Designing a minibinder for an AIG2-like gamma-glutamylcyclotransferase domain

An aspartate stands out at this site, sharing a surface loop with a glutamate, prolines and isoleucines. The target is a gamma-glutamylcyclotransferase AIG2-like domain-containing protein from Candidatus Heimdallarchaeota archaeon LC_3, and the binder has 84 residues. All structures and binding outcomes here are computed, not measured.

Target sequence: MNIKSDNILLAVYGTLKYGYYNHTKYLRGVNPVFEGYINIKGVLITNGSYPLLIGSKNYSNIYIEVYSLSQNLIYELDALEAPYNLHRESVEISELKKSVDIYLGPIMPIPEDFILVKNGNWQSTKPFREIR

Starting binder: MSERARERERIEREMEELADRAEIVRYRLEGNAQRRRLIKELYGMGDLTREQFEAQLAGVPRRRRRLREELRRVKARYAELARR

Backbone model:
């Protein structure tokens, strides 16, 4: 009966956040267990339509929402993120004193049309109608 | 609805799409203008090899030229439709 014993904690920073298309599609009715800024080895970039968190030797402060999700849903999200060269990595969130998974790309050159998300809190921009 | 009314609606929809496209291209031009600084920052952090750094920098002016050309075409098409 209890459904949470095998759940995975997932930190999201993009279109899975509340208010975006993929949240409605995959996380309907699920409340986050944490939200706030974390410090992580990576760089948050965007083309205006969606963000990527790519690896870096240095830390960035980024805004995330954390969800407790079933393994079946996690597999679906892995398939969603794989085309963007994002893989789940385990990171510790000191505020939670727990490890969570987050989608992270390798250290790589910045893709075309991508710029830094300066404040670490990604939001889609007005001229882009489709959110990944 | 008359054929003339349908044609006007088609033109107006295309003009809206062109305006949206122009905004996207302007966003990309601004982003491309900022890329030089970002590429230098990542290289200084050790995230890029020298070869990657040089290749990315060389792409900035080429991308700017392509984006400016696209913006010119979008604006020309918009102006053409506005005269109909």
């Amino acid at each position: 009966m209890n459904i949470k014993s095998d759940n995975i904690l997932l930190a999201v920073y993009g279109t899975l956040k509340y208010g975006y298309y993929n949240h409605t599609k995959y996380l309907r009715g699920v409340n986050p267990v944490f939200e706030g800024y974390i410090n992580i080895k990576g760089v948050l970039i965007t083309n205006g339509s969606y963000p990527l968190l790519i690896g870096s030797k240095n830390y960035s402060n980024i805004y995330i929402e954390v969800y407790s999700l079933s393994q079946n849903l996690i597999y679906e999200l892995d398939a969603l993120e794989a085309p963007y060269n994002l893989h789940r990595e385990s990171v510790e969130i000191s505020e939670l004193k727990k490890s969570v998974d987050i989608y992270l790309g390798p250290i790589m050159p910045i893709p075309e049309d991508f710029i830094l998300v300066k404040n670490g809190n990604w939001q889609s921009t007005k001229p882009f109608r489709e959110i990944r | 609805m008359s054929e003339r009314a349908r044609e006007r609606e088609r033109i107006e929809r295309e003009m809206e799409e062109l305006a949206d496209r122009a905004e996207i291209v302007r966003y990309r031009l601004e982003g491309n203008a900022q890329r030089r600084r970002l590429i230098k920052e990542l290289y200084g952090m050790g995230d890029l090899t020298r070869e990657q750094f040089e290749a990315q920098l060389a792409g900035v002016p080429r991308r700017r030229r392509r984006l400016r050309e696209e913006l010119r075409r979008v604006k020309a098409r918009y102006a053409e439709l506005a005269r109909r």

The aspartate is target D113, which initially forms salt bridges with binder R28 and R63. The binder's first helix runs from target P127 past D113 to N58. A loop containing binder positions 46 to 48 meets target S56 and K57, and the second helix returns along target P109 and E112. Each mutant is made from, and compared with, the incumbent, the best design so far. Substitutions always refer to the binder.

1. With D20E, E23A and R28L applied to the first helix, predicted binding is greatly reduced. A23 loses the packing on target P127, and L28 gives up the D113 salt bridge for a glancing touch on E112. Position 20 has no steady contact either way, and the pose shifts. Losing the charge pair is a plausible cause, though the substitutions are not separated.

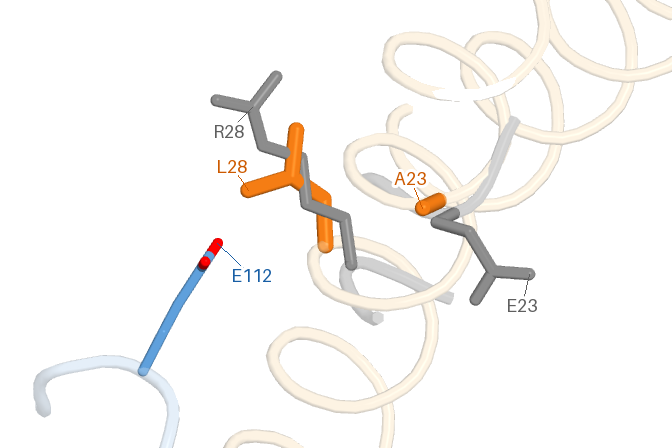
R28L and E23A near target E112, with the old binder laid onto the new pose, old side chains in gray, new ones in orange and target residues in blue. In every panel, a dashed line is a polar contact in that particular model; a bond that most other predictions lack is treated as absent in the text.

2. For D47F, the computed call is no real difference. In the binder's loop, D47 hydrogen-bonds to target S56 and the K57 backbone. F47 instead lies against G42, V43 and N58 to S60 in a shifted pose, reaching S56 through its own backbone. The new packing may offset the lost polar contacts. The starting design remains the incumbent.

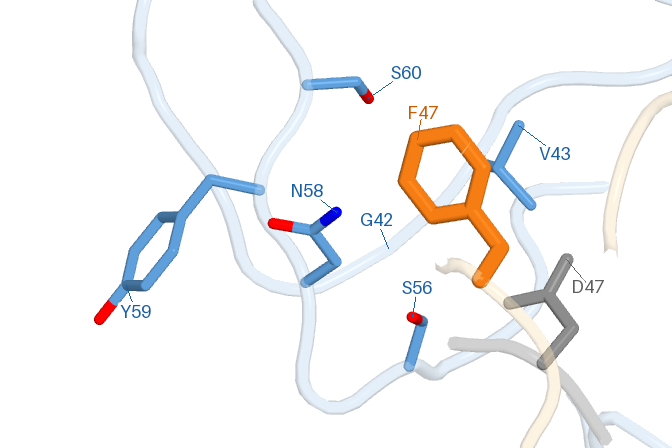
D47F with target V43, S56, N58 and Y59, the old binder laid onto the new pose.

3. The I24W, G46W and Q56Y changes seem to hurt predicted binding badly. I24 packs on target P127 and F128, the G46 backbone bonds to K57, and Q56 bonds to the I110 backbone. The mutant cannot be placed reliably. These larger rings may crowd the interface, and the loop may need glycine's flexibility.

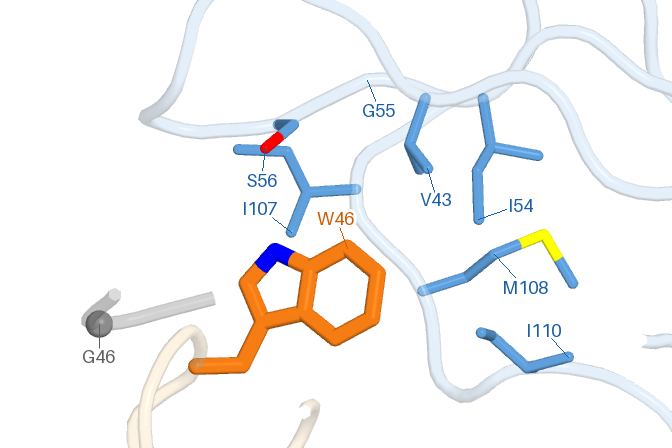
G46W with target V43, S56, I107 and I110.

4. Modelled engagement of the target by the R35M, L48Q, R66E mutant intensifies. M35 gives up arginine's hydrogen bonds to the target backbone at I110 and P111 and only brushes D113 to I115. Q48 keeps the packing on P109, while E66 replaces a salt bridge to E112 with like charges close together. These local changes do not explain the gain, which may arise further along the first helix. There, binder E16 now pairs with target R129, D20 pairs with K126 and E23 bonds to T125, although contact with F128 is lost. This mutant becomes the incumbent.

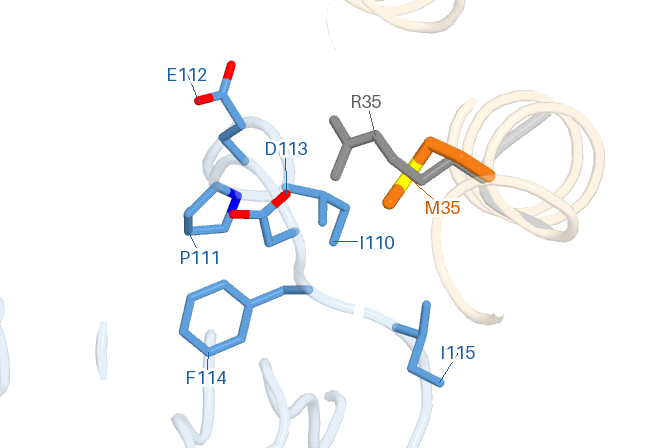
R35M beside the target loop from I110 to I115.

5. Once D20Q, Y27Q and L38I are introduced, the predicted interaction weakens. In the incumbent, D20 pairs with target K126 and R129, Y27 lies on T46 to G48 and I115, and L38 packs on I115 and L116. The mutant docks differently, with Q27 at target N121 and Q123 and I38 at Y21 and T24. Removing a charge and an aromatic ring together may leave the first helix poorly anchored.

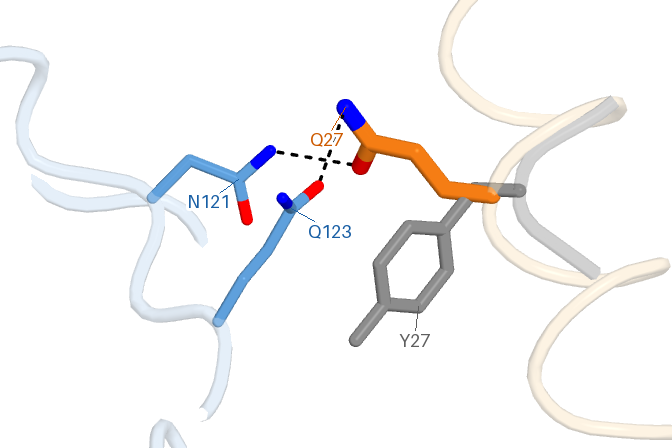
Y27Q with target N121 and Q123, the old binder laid onto the new pose.

6. With Q34M, R63W and L67Q applied, binding is expected to fall sharply, and no dependable pose emerges. Q34 has no steady target contact and L67 only grazes D113, but R63, on the second helix, forms salt bridges with target E112 and D113. Tryptophan cannot balance those acids, which makes R63W the likeliest suspect.

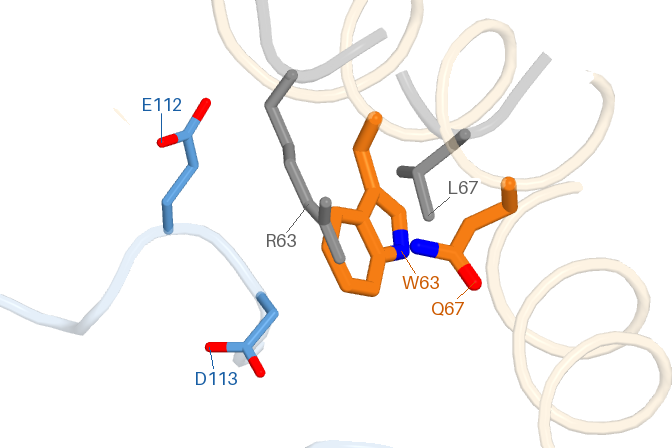
R63W and L67Q with target E112 and D113.

7. For L38K, L42R and D47F, the computed call is much worse, with the binder's placement uncertain. The leucines cover target I115, L116 and I110, and D47 bonds to S56. Since D47F alone is tolerated in the starting design, the more probable problem is positive charge placed against nonpolar side chains.

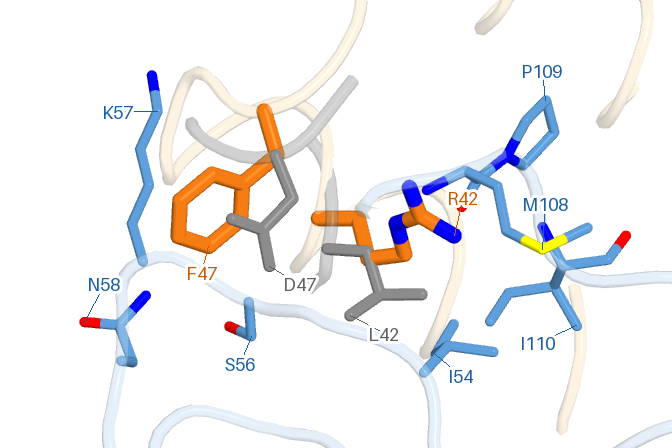
D47F and L42R with target S56, K57 and I110, the mutant laid onto the incumbent's pose.

8. The R28Q, Q34N and Q52K changes seem to hurt severely in the prediction, leaving no trustworthy pose. In the incumbent, R28 hydrogen-bonds to target S49 and the N47 backbone while resting on D113. Q52 packs on P109, and Q34 has no steady partner. Position 28 has the most polar contact to lose, but this mutant cannot assign blame.

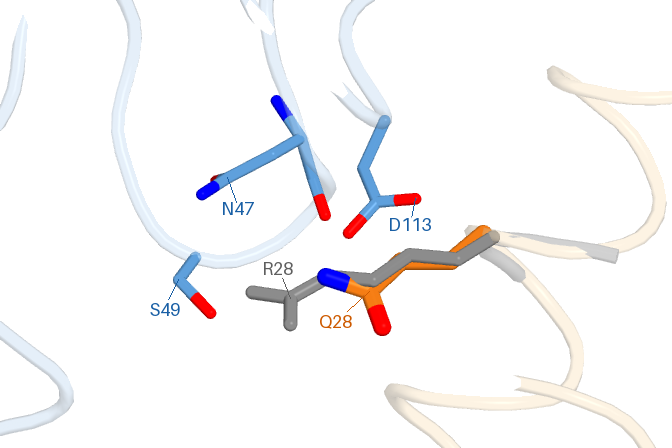
R28Q with target N47, S49 and D113, the mutant laid onto the incumbent's pose.

9. Predicted engagement by the single R28Q mutant wanes steeply. Q28 still touches target D113 but loses N47 and S49, and binder D20 and E23 lose their salt bridges to K126. Glutamine is shorter and neutral, so it probably cannot span the site and hold the helix in register. This substitution alone could account for the loss in mutant 8.

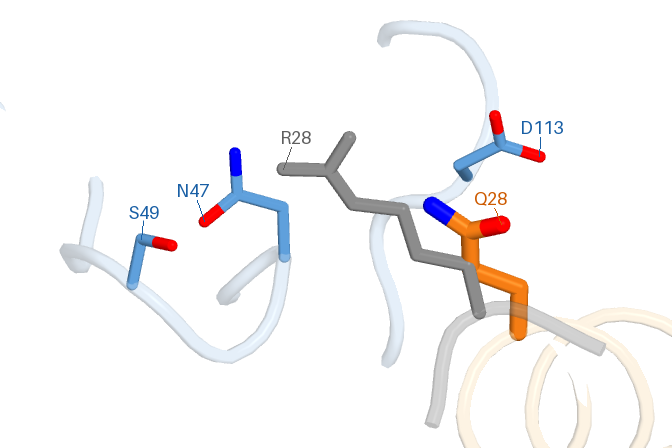
R28Q with target N47, S49 and D113.

10. Once L38F is introduced, the modelled interaction strengthens. L38 packs on target I115 and L116, whereas F38 concentrates on I115. One helical turn away, binder M35 now settles onto D113 and I115. The broad ring plausibly helps the pair cover this nonpolar patch more snugly. L38F joins the incumbent.

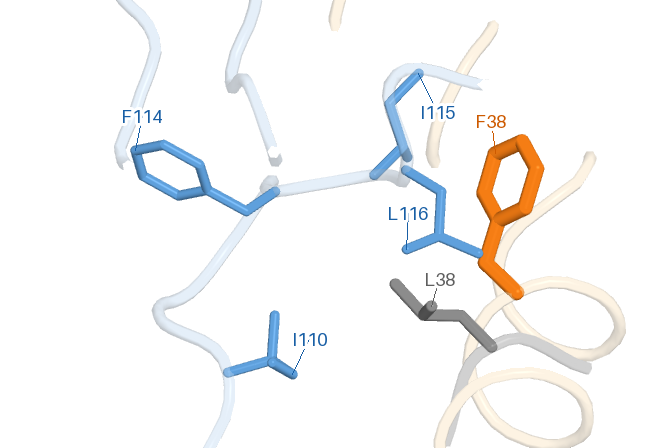
L38F with target I110, F114, I115 and L116.

11. With D47Q, Q48M and R63N applied, predicted binding is much reduced, and the complex has no reliable arrangement. In the incumbent's loop, D47 bonds to target S56 and the K57 backbone, and Q48 to the M108 backbone. Methionine cannot replace that side-chain bond, and asparagine lacks the charge R63 offers E112 and D113. Any of these losses could contribute.

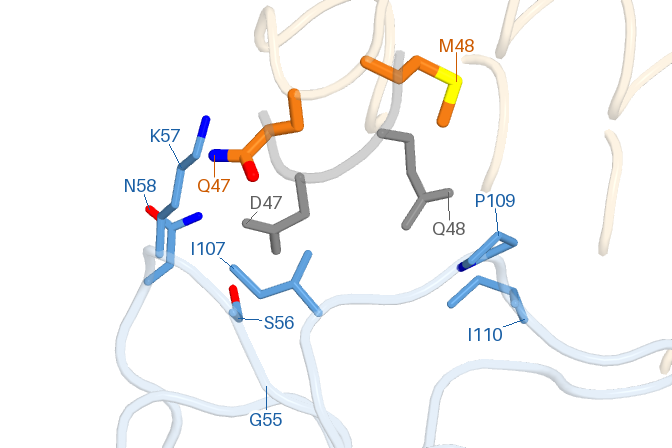
D47Q and Q48M with target S56, K57 and P109, the mutant laid onto the incumbent's pose.

12. For E17K, Q52E and Q56V, the computed call is better. Position 17, on the first helix, has no steady target contact before or after. On the second helix, E52 packs on P109 as glutamine does, and V56 gives up a faint touch on P109 and I110. The contacts do not explain the improvement. All three substitutions pass into the incumbent.

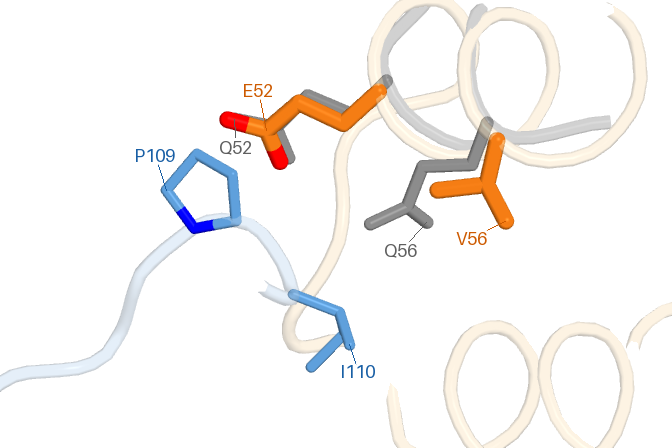
Q52E and Q56V with target P109 and I110.

13. The M45F, G46A and L67A changes seem to hurt modelled binding heavily, and no convincing pose is found. M45 and G46, where the first helix ends, make backbone hydrogen bonds to target N58 and K57, while L67 only skims D113. A rigid ring or the loss of glycine could distort this turn.

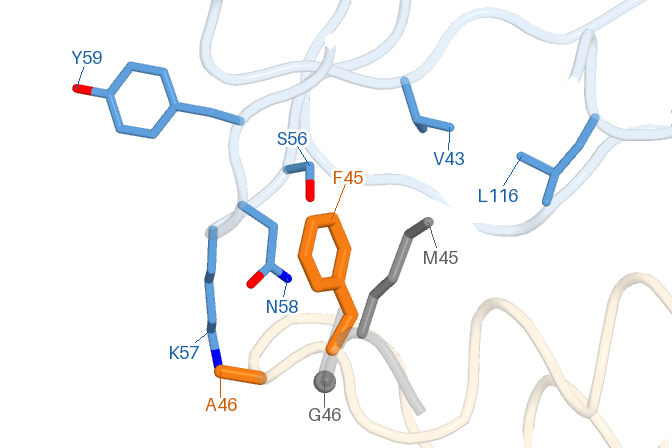
M45F and G46A with target S56, K57 and N58, the mutant laid onto the incumbent's pose.

14. Predicted engagement by the R37E mutant persists essentially unchanged. R37, on the first helix, sits near the like charge of target K118. E37 removes that pairing but makes no steady contact, which suggests the repulsion costs little. The incumbent keeps R37.

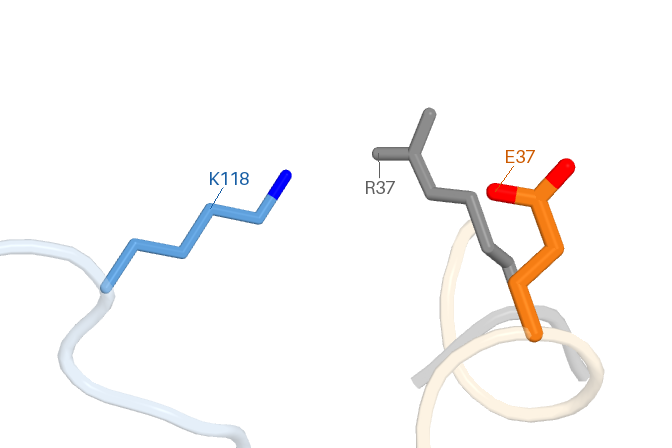
R37E with target K118.

15. Once E16D, I24Y and M35W are introduced, the predicted interaction weakens drastically, and the docking becomes uncertain. By now E16 has no steady contact and I24 only brushes target S49, while M35 packs on D113 and I115. The bulkier rings may not fit where the first helix lies against the target.

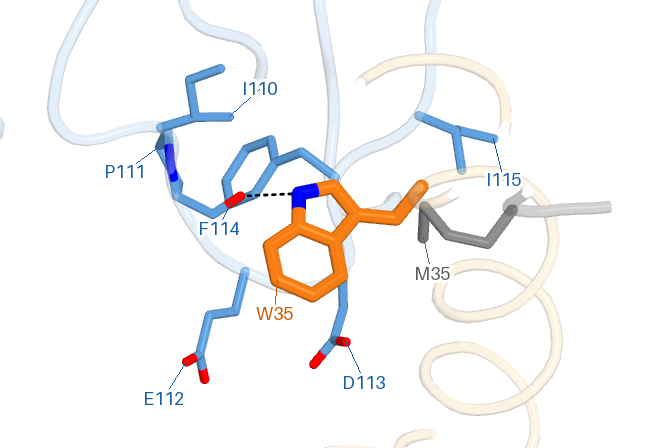
M35W beside the target loop from I110 to I115.

16. With R28F applied, binding is expected to be greatly reduced, and the mutant has no credible pose. Phenylalanine offers bulk but neither hydrogen bonds for target N47 and S49 nor a positive charge beside D113. Together with R28Q, this suggests the position needs polarity as well as reach.

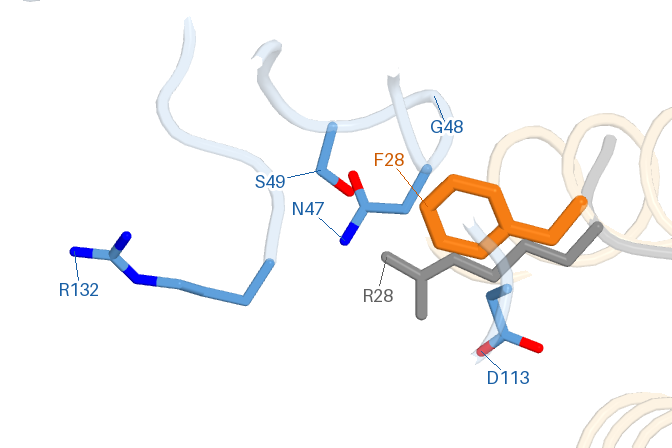
R28F with target N47, S49 and D113, the mutant laid onto the incumbent's pose.

17. For E23Q, I24S and Y27Q, the computed call is far worse. Q23 loses the hydrogen bond to target T125 and the salt bridge to K126. Q27 only grazes G48 and S49, where tyrosine lies across T46 to G48, and position 24 stays marginal. The pose shifts, parting binder R28 from N47 and D20 from K126, so these contacts appear to support one another.

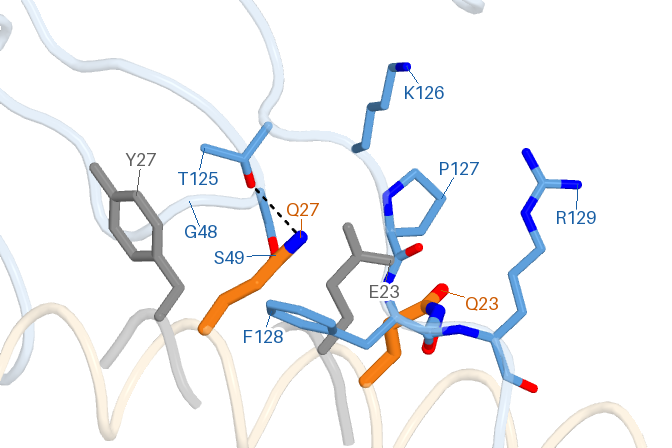
Y27Q and E23Q with target G48, S49, T125 and K126.

18. The R28K change seems to hurt predicted binding, though less than R28Q or R28F. K28 forms a salt bridge with target D113 but loses N47 and S49, and binder D20 again leaves K126. Positive charge apparently does part of the job, while arginine's branched tip supplies hydrogen bonds that lysine does not.

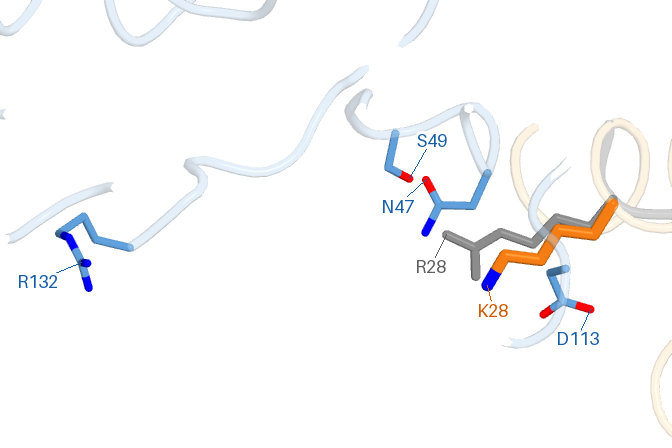
R28K with target N47, S49 and D113.

19. Modelled engagement by the R21D, L42M, M45L mutant wanes markedly, with no secure pose. R21 has no steady target contact, L42 packs on I110, and M45 rests on N58. Both contacting positions stay nonpolar, so the contacts give no clear explanation. Side-chain shape, or the charge reversal within the first helix, may matter.

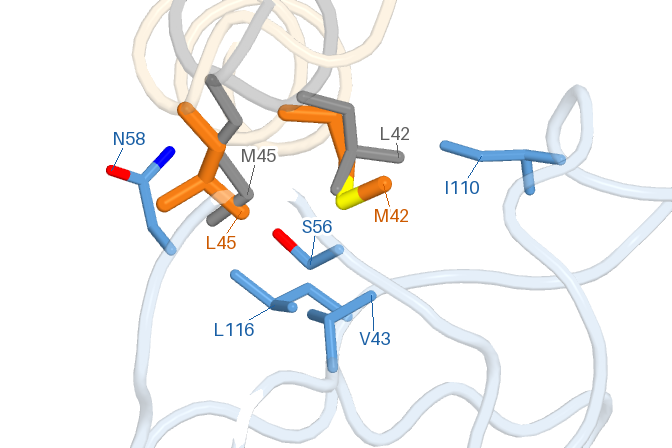
M45L and L42M with target V43, N58 and I110.

The best design overall is mutant 12, which carries E17K, R35M, L38F, L48Q, Q52E, Q56V and R66E. It is predicted to bind far better than the starting design, with a confidently modelled interface.

Final binder: MSERARERERIEREMEKLADRAEIVRYRLEGNAQMRRFIKELYGMGDQTREEFEAVLAGVPRRRRELREELRRVKARYAELARR

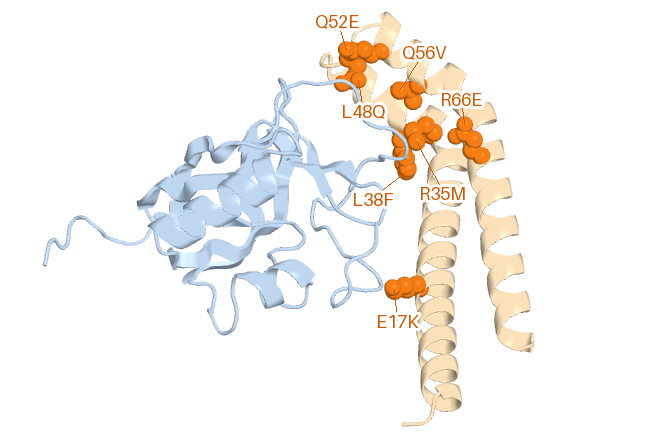
The final complex, with the target in pale blue, the binder in pale orange and side chains that differ from the start as orange spheres.

The predictions most clearly favor arginine at binder position 28, reaching target N47 and S49 beside D113. Lysine, glutamine and phenylalanine each fare worse there. They also favor phenylalanine over leucine at 38, which covers target I115 alongside binder M35.

Support for the other positions comes mainly from combined substitutions. The models favor acids at binder 20 and 23 facing target K126, tyrosine at 27 over T46 to G48, leucine at 42 on I110, and arginine at 63 against E112 and D113. Around the binder's loop, they favor keeping M45 and G46 against target N58 and K57, with Q48 bonding to the M108 backbone. Positions 37 and 47 each tolerate a very different side chain.

The changes to avoid, by these predictions, are removing those charge pairs, putting charge on the nonpolar patch around target I110 and I115, and adding large rings at binder 24, 35, 45 or 46, although none of those rings is tested alone.